# Side-chain swaps in a minibinder against a Flavobacteriaceae acetyltransferase

The starting design was a 63-residue minibinder that laid two helices across strands and loops of a Flavobacteriaceae acetyltransferase, or possibly one domain of it. All structures and binding effects were predicted from computer-built interfaces, not measured.

Target sequence: MFVYKKKSAISSKSRVFPFSRFTNSKIEDFSYIGLFAFVNNTSIGKYCSISMNFKSGLGIHPTSLASTSPIFYSKKYAIKSSFGFGRLKTVNEYKRVTIGHDVWIGADVIIMDGVKVGNGAIIAAKAVVTKDVPNYAVVAGVPAKCIKYRFSGEIISKLEALSWWDWSEEKIKKNKLFFTNDMTLDLIDQIKD

Starting binder: MSKEVRDKYIELFKAGLKFLLDYMDKTGELDNPERARYFLSNFLIYMTYLGIDMIEEEEAAKN

Predicted structure:
């Protein structure tokens, strides 16, 4: 309700909250996006928790031409005037954003075009993400910088190999301890098939 | 903007605002004027882009 959706796939097991614009994008199972999102040209994986006022895929302008104005290279721009140049095929106005699985994004975050956010990452509220975020990294600020990782490198490597976000519902139910305790190597060793 | 598009936009604006006020009341966001302003401001931004999209879709359908 009150979601503008165009050229997008919203999983029936996901939720995009009201007053959100969701275009040329997809969101997978068990993920949600809070109120007032503006999401374009973005893929969102499973089990993501995305808070209010999220912005992604807003577009880019070329910086190596004489001007950054789209009047010179685009057919889609805010200005009614035209010089008749048409669309310049060598200019990309958008670059897809990819958000992995199990990503937590705080309120008022902006992710710039072309960024890839790794599995298990955390993006602090009000961050402006201008570069790729590694798996399980915690990033914050403007521009966003890595402030730590959620786990040791060994645990991260094993979690990536597990790809638990692909488990069946039955396997998840069998492994309540893995999901409800502080992460340790022992919990990973105790996973039930 | 055609009368049809304008009338639908107004209908959506009224319905959306009612929904948002109910949400803010239930969650206590109306108790803090700065939080209420945050919600209302973002709602207006959403409705602005919705209106622009509706006009562009109407014009595309004529071509």
């Amino acid at each position: 309700m009150f979601v503008y959706k165009k050229k997008s796939a919203i999983s029936s097991k996901s939720r995009v909250f009201p007053f959100s614009r969701f275009t040329n994008s997809k969101i997978e199972d068990f993920s949600y996006i809070g109120l007032f999102a503006f999401v374009n040209n973005t893929s969102i994986g499973k089990y993501c928790s995305i808070s209010m006022n999220f912005k992604s895929g807003l577009g880019i302008h070329p910086t190596s031409l004489a001007s950054t104005s789209p009047i010179f290279y685009s057919k889609k721009y805010a200005i009614k005037s035209s010089f008749g140049f048409g669309r310049l095929k060598t200019v990309n106005e958008y670059k897809r954003v990819t958000i992995g699985h199990d990503v937590w994004i705080g309120a008022d975050v902006i992710i710039m075009d072309g960024v890839k956010v790794g599995n298990g990452a955390i993006i602090a509220a009000k961050a402006v993400v201008t570069k790729d975020v590694p798996n399980y990294a915690v990033v914050a600020g403007v521009p966003a910088k890595c402030i730590k990782y959620r786990f040791s490198g060994e645990i991260i490597s094993k979690l990536e190999a597990l790809s638990w976000w692909d488990w069946s519902e039955e396997k998840i139910k069998k492994n309540k301890l893995f999901f409800t305790n502080d992460m340790t190597l022992d919990l990973i060793d105790q996973i039930k098939d | 903007m055609s009368k049809e598009v304008r009338d639908k936009y107004i209908e959506l604006f009224k319905a959306g605002l009612k929904f948002l006020l109910d949400y803010m009341d239930k969650t206590g966001e109306l108790d803090n004027p700065e939080r209420a302003r945050y919600f209302l401001s973002n709602f207006l931004i959403y409705m602005t882009y919705l209106g622009i999209d509706m006009i562009e879709e109407e014009e595309a359908a004529k071509n």

The first helix lay against the target's N-terminus and its loop residues Pro18, Phe19 and Leu35. The second ran from the target's Asp108 and Met52, past Phe36 and Phe38, to Tyr4 and Arg21. Each variant was made from, and compared with, the best design so far, called the incumbent.

## p.Leu20Phe/p.Glu57Phe

The binder's Leu20, in the first helix, touched target Phe19; Glu57, in the second, hydrogen-bonded to target Tyr4. Predicted binding deteriorated sharply, and no reliable pose emerged. Crowding at position 20 or the lost hydrogen bond could have been responsible.

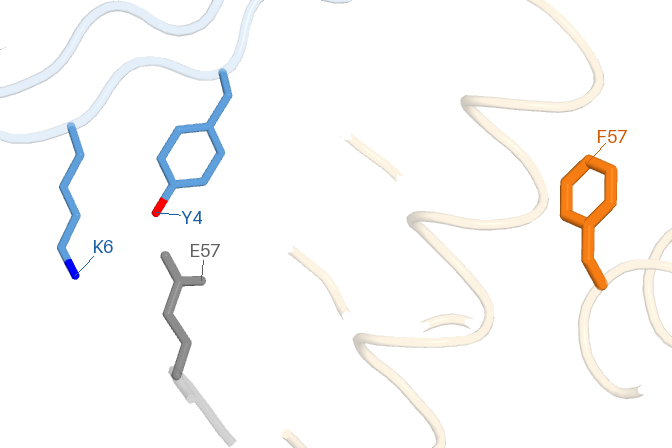
The p.Glu57Phe swap, overlaid on the starting pose near target Tyr4 and Lys6, with the old side chain gray, the new orange and target residues blue. Only one of the repeated predictions is pictured each time, with dashes for its possible hydrogen bonds; the description keeps to bonds found in a majority of the models.

## p.Asn42Ser/p.Phe43Leu

These second-helix neighbours rested on target Phe36 and Phe19, respectively. Swapping both gave looser predicted binding and an uncertain pose. Smaller side chains may have covered the two rings less well, though their effects were not separated.

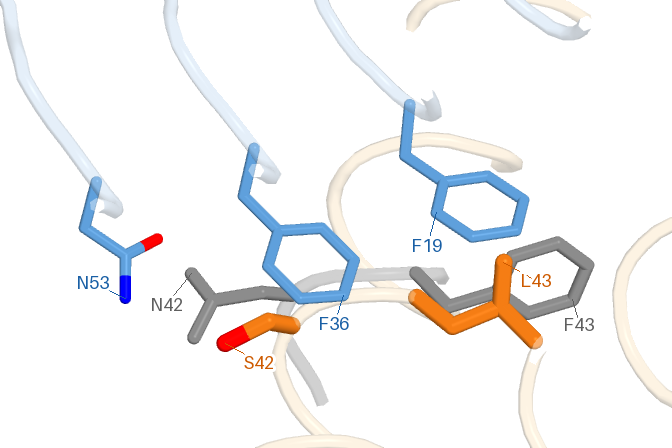
The p.Asn42Ser/p.Phe43Leu swaps with target Phe19, Phe36 and Asn53.

## p.Leu20Met/p.Tyr46Arg

Leu20 and the second helix's Tyr46 both touched target Phe19; Tyr46 also met Ser20 and hydrogen-bonded to the target backbone at Phe2 and Tyr4. This variant was predicted to bind less readily. Met20 additionally reached target Leu35 and Phe36, while Arg46 bonded instead to target Asn53 and the Phe36 backbone, close to the positively charged Lys55. Charge repulsion and loss of the original backbone bonds plausibly outweighed the gains.

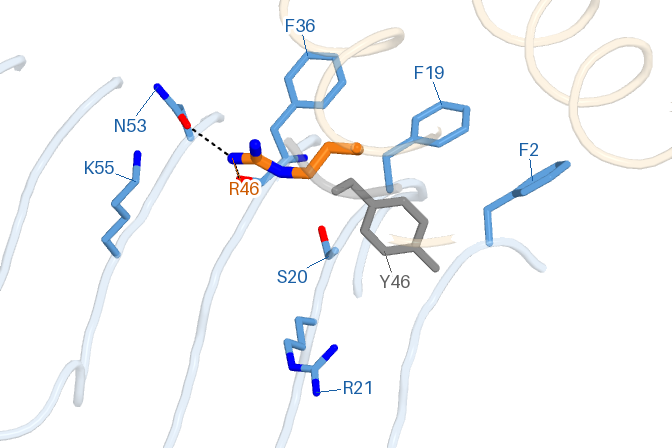
The p.Tyr46Arg swap with target Phe2, Phe19, Phe36, Asn53 and Lys55.

## p.Asn42Glu

Asn42 offered a neutral amide to target Phe36. With glutamate there, the result was a predicted loss of binding, with no dependable pose. A longer, charged side chain may have been costly to bury against the ring.

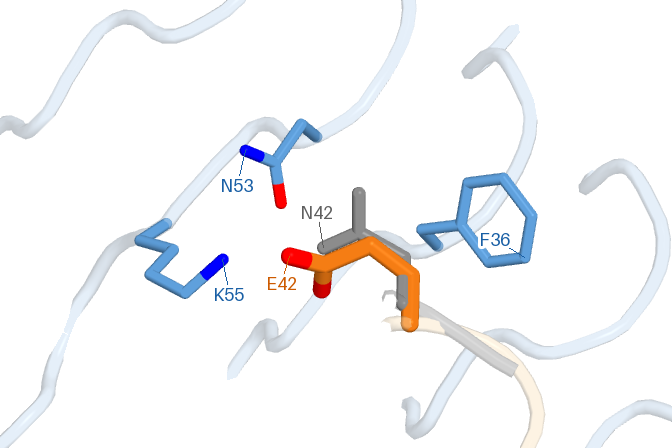
The p.Asn42Glu swap with target Phe36, Asn53 and Lys55.

## p.Phe39Met/p.Tyr46Leu

Phe39, in the second helix, covered target Leu35, Phe36 and Met52, while Tyr46 held the target's N-terminal backbone. Modelled binding fell far below the incumbent's, and the binder could not be placed reliably. Two rings and a hydrogen-bonding hydroxyl had gone together, probably weakening both sites.

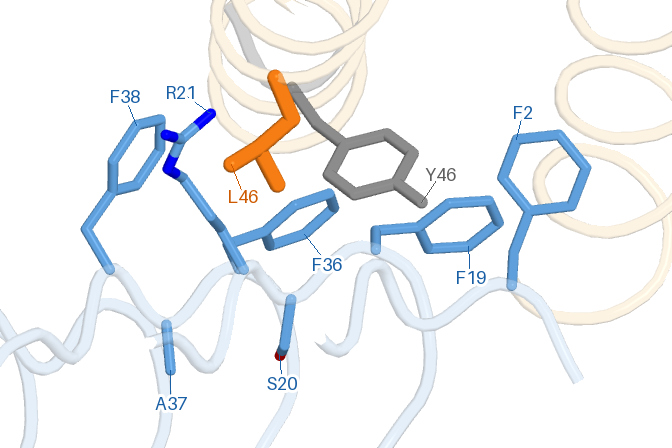
The p.Tyr46Leu swap with target Phe2, Phe19, Ser20 and Phe36.

## p.Phe39Leu

Here only the ring over target Leu35, Phe36 and Met52 was replaced. The prediction was looser binding, without a settled pose. Leucine is also hydrophobic, so this patch seemed to need phenylalanine's broad, flat face.

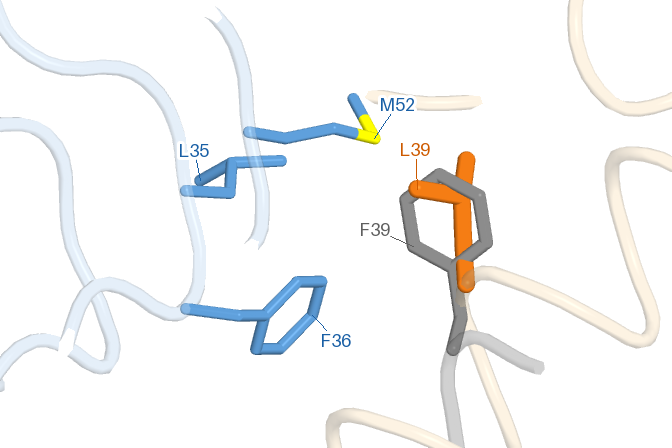
The p.Phe39Leu swap with target Leu35, Phe36 and Met52.

## p.Leu20Met

Leu20, lying against target Phe19, was now swapped alone. The binder was expected to bind about as before. Flexible Met20 kept that contact and added target Phe36, without evident benefit. This pointed to Arg46 as the liability in the earlier pair.

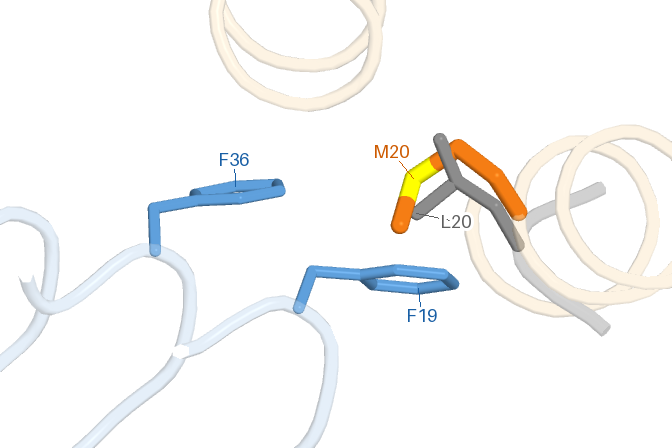
The p.Leu20Met swap with target Phe19 and Phe36.

## p.Tyr23Gln/p.Phe43Ala

Tyr23, in the first helix, leaned on target Leu35, and Phe43 on target Phe19. Replacing both brought a predicted loss of binding. Gln23 made no lasting contact, and Ala43 still touched Phe19 but offered only a methyl group. Either reduction in hydrophobic cover could have mattered.

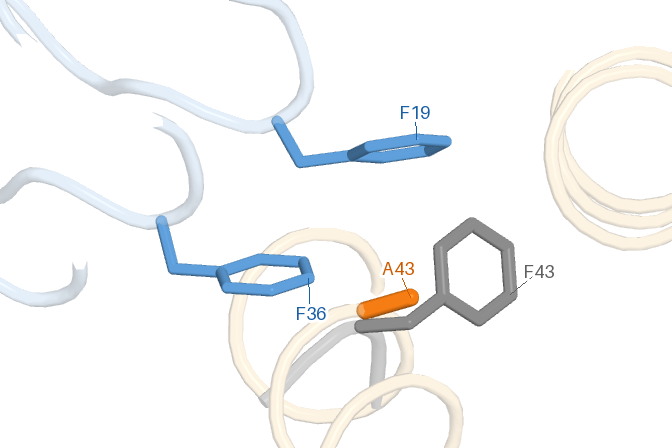
The p.Phe43Ala swap with target Phe19 and Phe36.

## p.Gly16Glu/p.Phe43His

Gly16, in the first helix, only grazed target Phe2 and Phe19; Phe43 lay firmly against the latter. Predicted binding held steady. Glu16 met both rings, His43 kept the Phe19 contact, and binder Ile45 reached target Phe38. Histidine's ring may have stood in for phenylalanine's, or gains and losses may have cancelled.

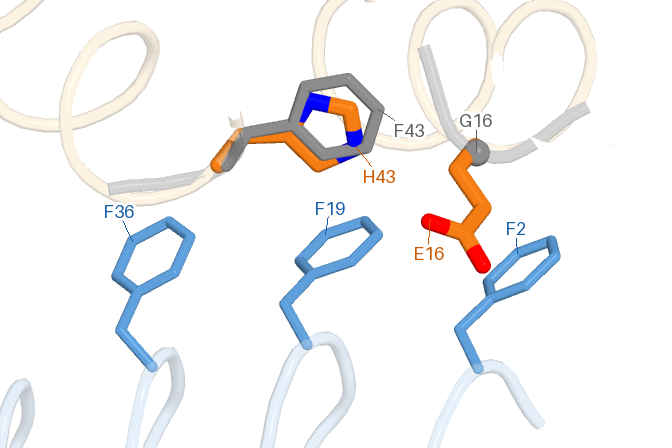
The p.Gly16Glu/p.Phe43His swaps with target Phe2, Phe19 and Phe36.

## p.Gly16Ile/p.Phe43Glu

The same two positions flanking target Phe19 were swapped again. The model gave much looser binding and no trustworthy pose. Branched isoleucine may have crowded the space glycine left, or glutamate may have put a charge where a ring was preferred.

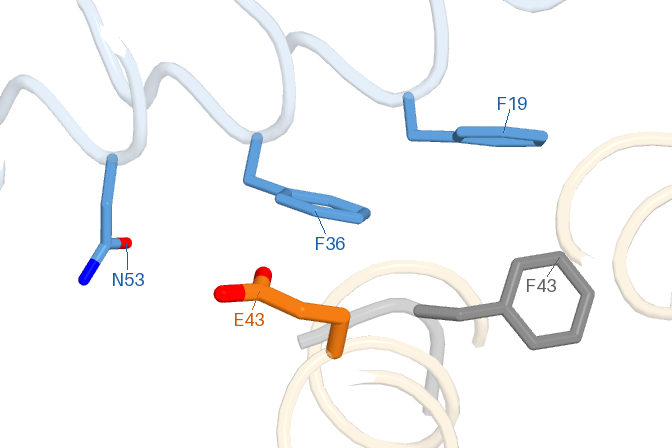
The p.Phe43Glu swap, overlaid on the starting pose near target Phe19, Phe36 and Asn53.

## p.Phe19Leu

The binder's own Phe19, in the first helix, touched target Met1, Phe2, Pro18 and Phe19. With leucine, it was predicted to bind much as before. Leu19 kept all but Met1, although binder Glu57 lost its hydrogen bond to target Tyr4. A ring appeared dispensable here.

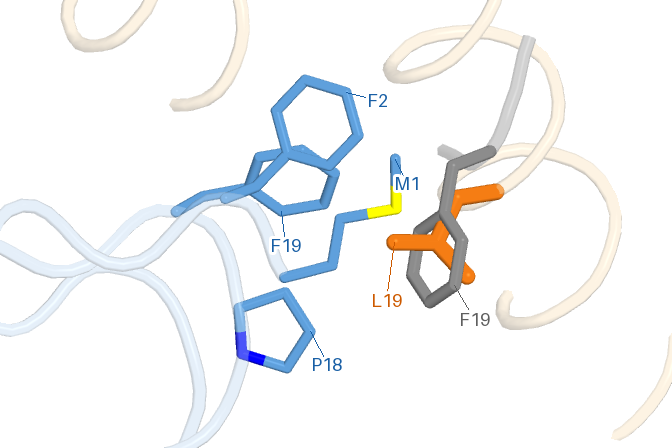
The p.Phe19Leu swap with target Met1, Phe2, Pro18 and Phe19.

## p.Glu57Asp

Glu57 lay against target Tyr4 and hydrogen-bonded to it. Shortening it by one carbon produced a predicted improvement in binding, and this variant replaced the starting design as incumbent. Asp57 kept the hydrogen bond and added a salt bridge to target Lys6, suggesting that its carboxylate was better placed to serve both.

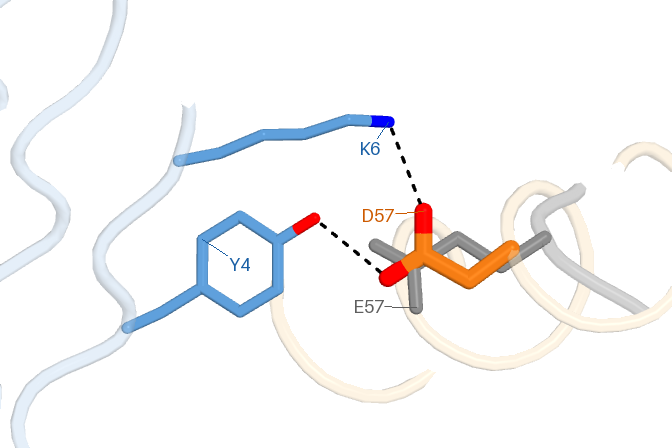
The p.Glu57Asp swap with target Tyr4 and Lys6.

## p.Asp25Glu/p.Asp57Glu

Asp25, in the first helix, had no stable target contact, whereas Asp57 engaged target Tyr4 and Lys6. Computed binding deteriorated against the incumbent. Glu25 remained uninvolved, and Glu57 kept the hydrogen bond but lost the salt bridge, the likely cause given the previous variant. Contacts with target Met1 and Tyr4, from binder Phe19 and Leu50, also lapsed.

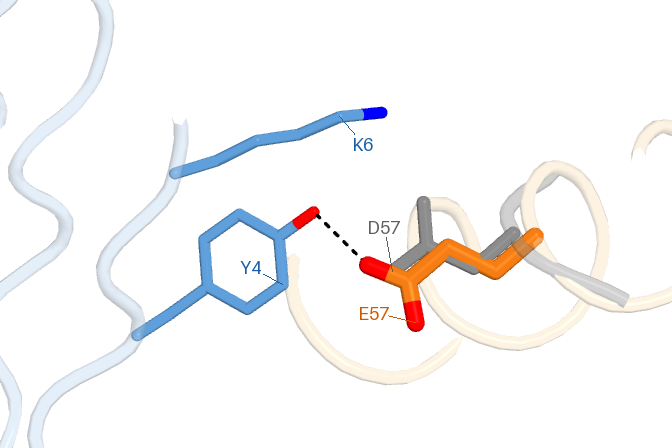
The p.Asp57Glu swap with target Tyr4 and Lys6.

## p.Ile45Val

Ile45, in the second helix, made no consistent contact in the incumbent. Trimming it to valine left predicted binding steady. Val45 did not engage the target either, so the missing methyl group probably mattered little.

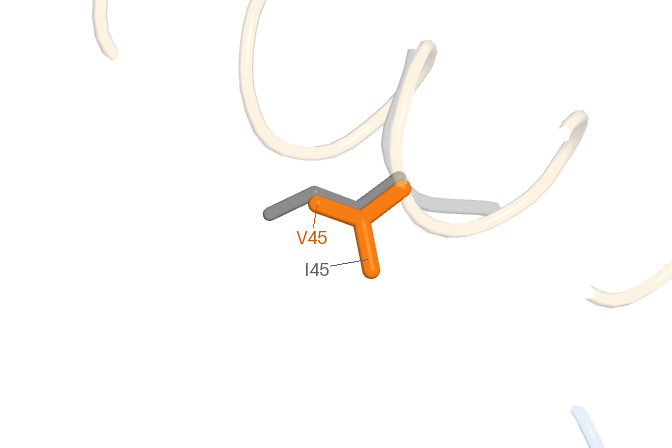
The p.Ile45Val swap, with no target residue near enough to draw.

## p.Met47Phe

Met47, also in the second helix, had no persistent hold on the target. With phenylalanine, the binder was predicted to bind more readily, and the swap joined Asp57 in the incumbent. Phe47 reached target Phe19, and binder Tyr46 regained its bond to the target's Tyr4 backbone. The rigid ring probably completed the enclosure of Phe19.

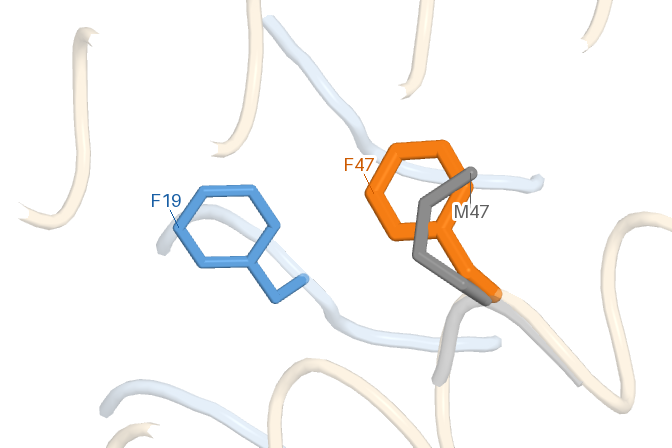
The p.Met47Phe swap with target Phe19.

## p.Phe19Tyr/p.Asp31Lys

In the incumbent, binder Phe19 touched target Phe2, Pro18 and Phe19, while Asp31, in a binder loop, had no regular partner. The result was a predicted improvement, and both swaps were carried forward. Tyr19 recovered target Met1; Lys31 made no lasting contact. Since Leu19 had lost Met1 without clear cost, these contacts did not fully explain the gain, and neither swap could be credited alone.

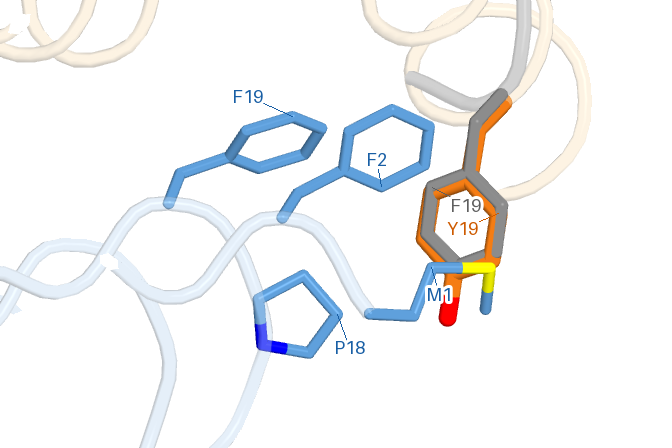
The p.Phe19Tyr swap with target Met1, Phe2, Pro18 and Phe19.

## p.Leu20Arg

Leu20 still rested on target Phe19. With arginine there, predicted binding deteriorated steeply, and the incumbent stood. Arg20 retained that contact, but binder Tyr23 and Tyr38 no longer lay against target Leu35 and Asp108, respectively. As methionine had been tolerated, a bulky charged group in these hydrophobic surroundings was the likely problem.

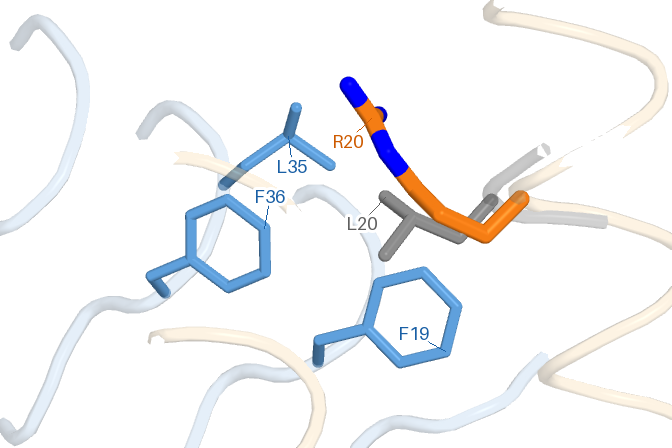
The p.Leu20Arg swap with target Phe19, Leu35 and Phe36.

## The resulting design and the target's preferences

The best design carried p.Phe19Tyr/p.Asp31Lys/p.Met47Phe/p.Glu57Asp. Its interface was modelled with confidence, and its predicted binding far exceeded that of the start.

Final binder: MSKEVRDKYIELFKAGLKYLLDYMDKTGELKNPERARYFLSNFLIYFTYLGIDMIEDEEAAKN

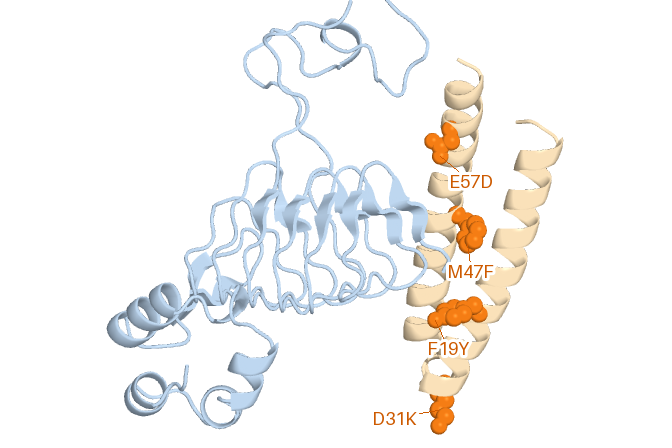
The final complex, with the target pale blue, the binder pale orange and the changed side chains as orange spheres.

The predictions favored hydrophobic enclosure of target Phe19, with leucine or methionine at binder position 20, phenylalanine at 47 and probably a ring at 43. Position 19 accepted leucine or phenylalanine, and tyrosine there was part of an improving pair. Binder Phe39 suited the target's Leu35, Phe36 and Met52 patch, with neutral Asn42 beside it and, less certainly, Tyr23.

Among polar contacts, they favored keeping binder Tyr46 on the target's N-terminal backbone and using short, acidic Asp57 to engage target Tyr4 and Lys6. The bonds from binder Tyr38 to target Asp108 and from binder Asp53 to target Arg21 persisted but were never tested. The predictions argued against arginine at 20 or 46, glutamate at 42 and leucine at 39, and, on the evidence of paired swaps only, against removing the ring at 43.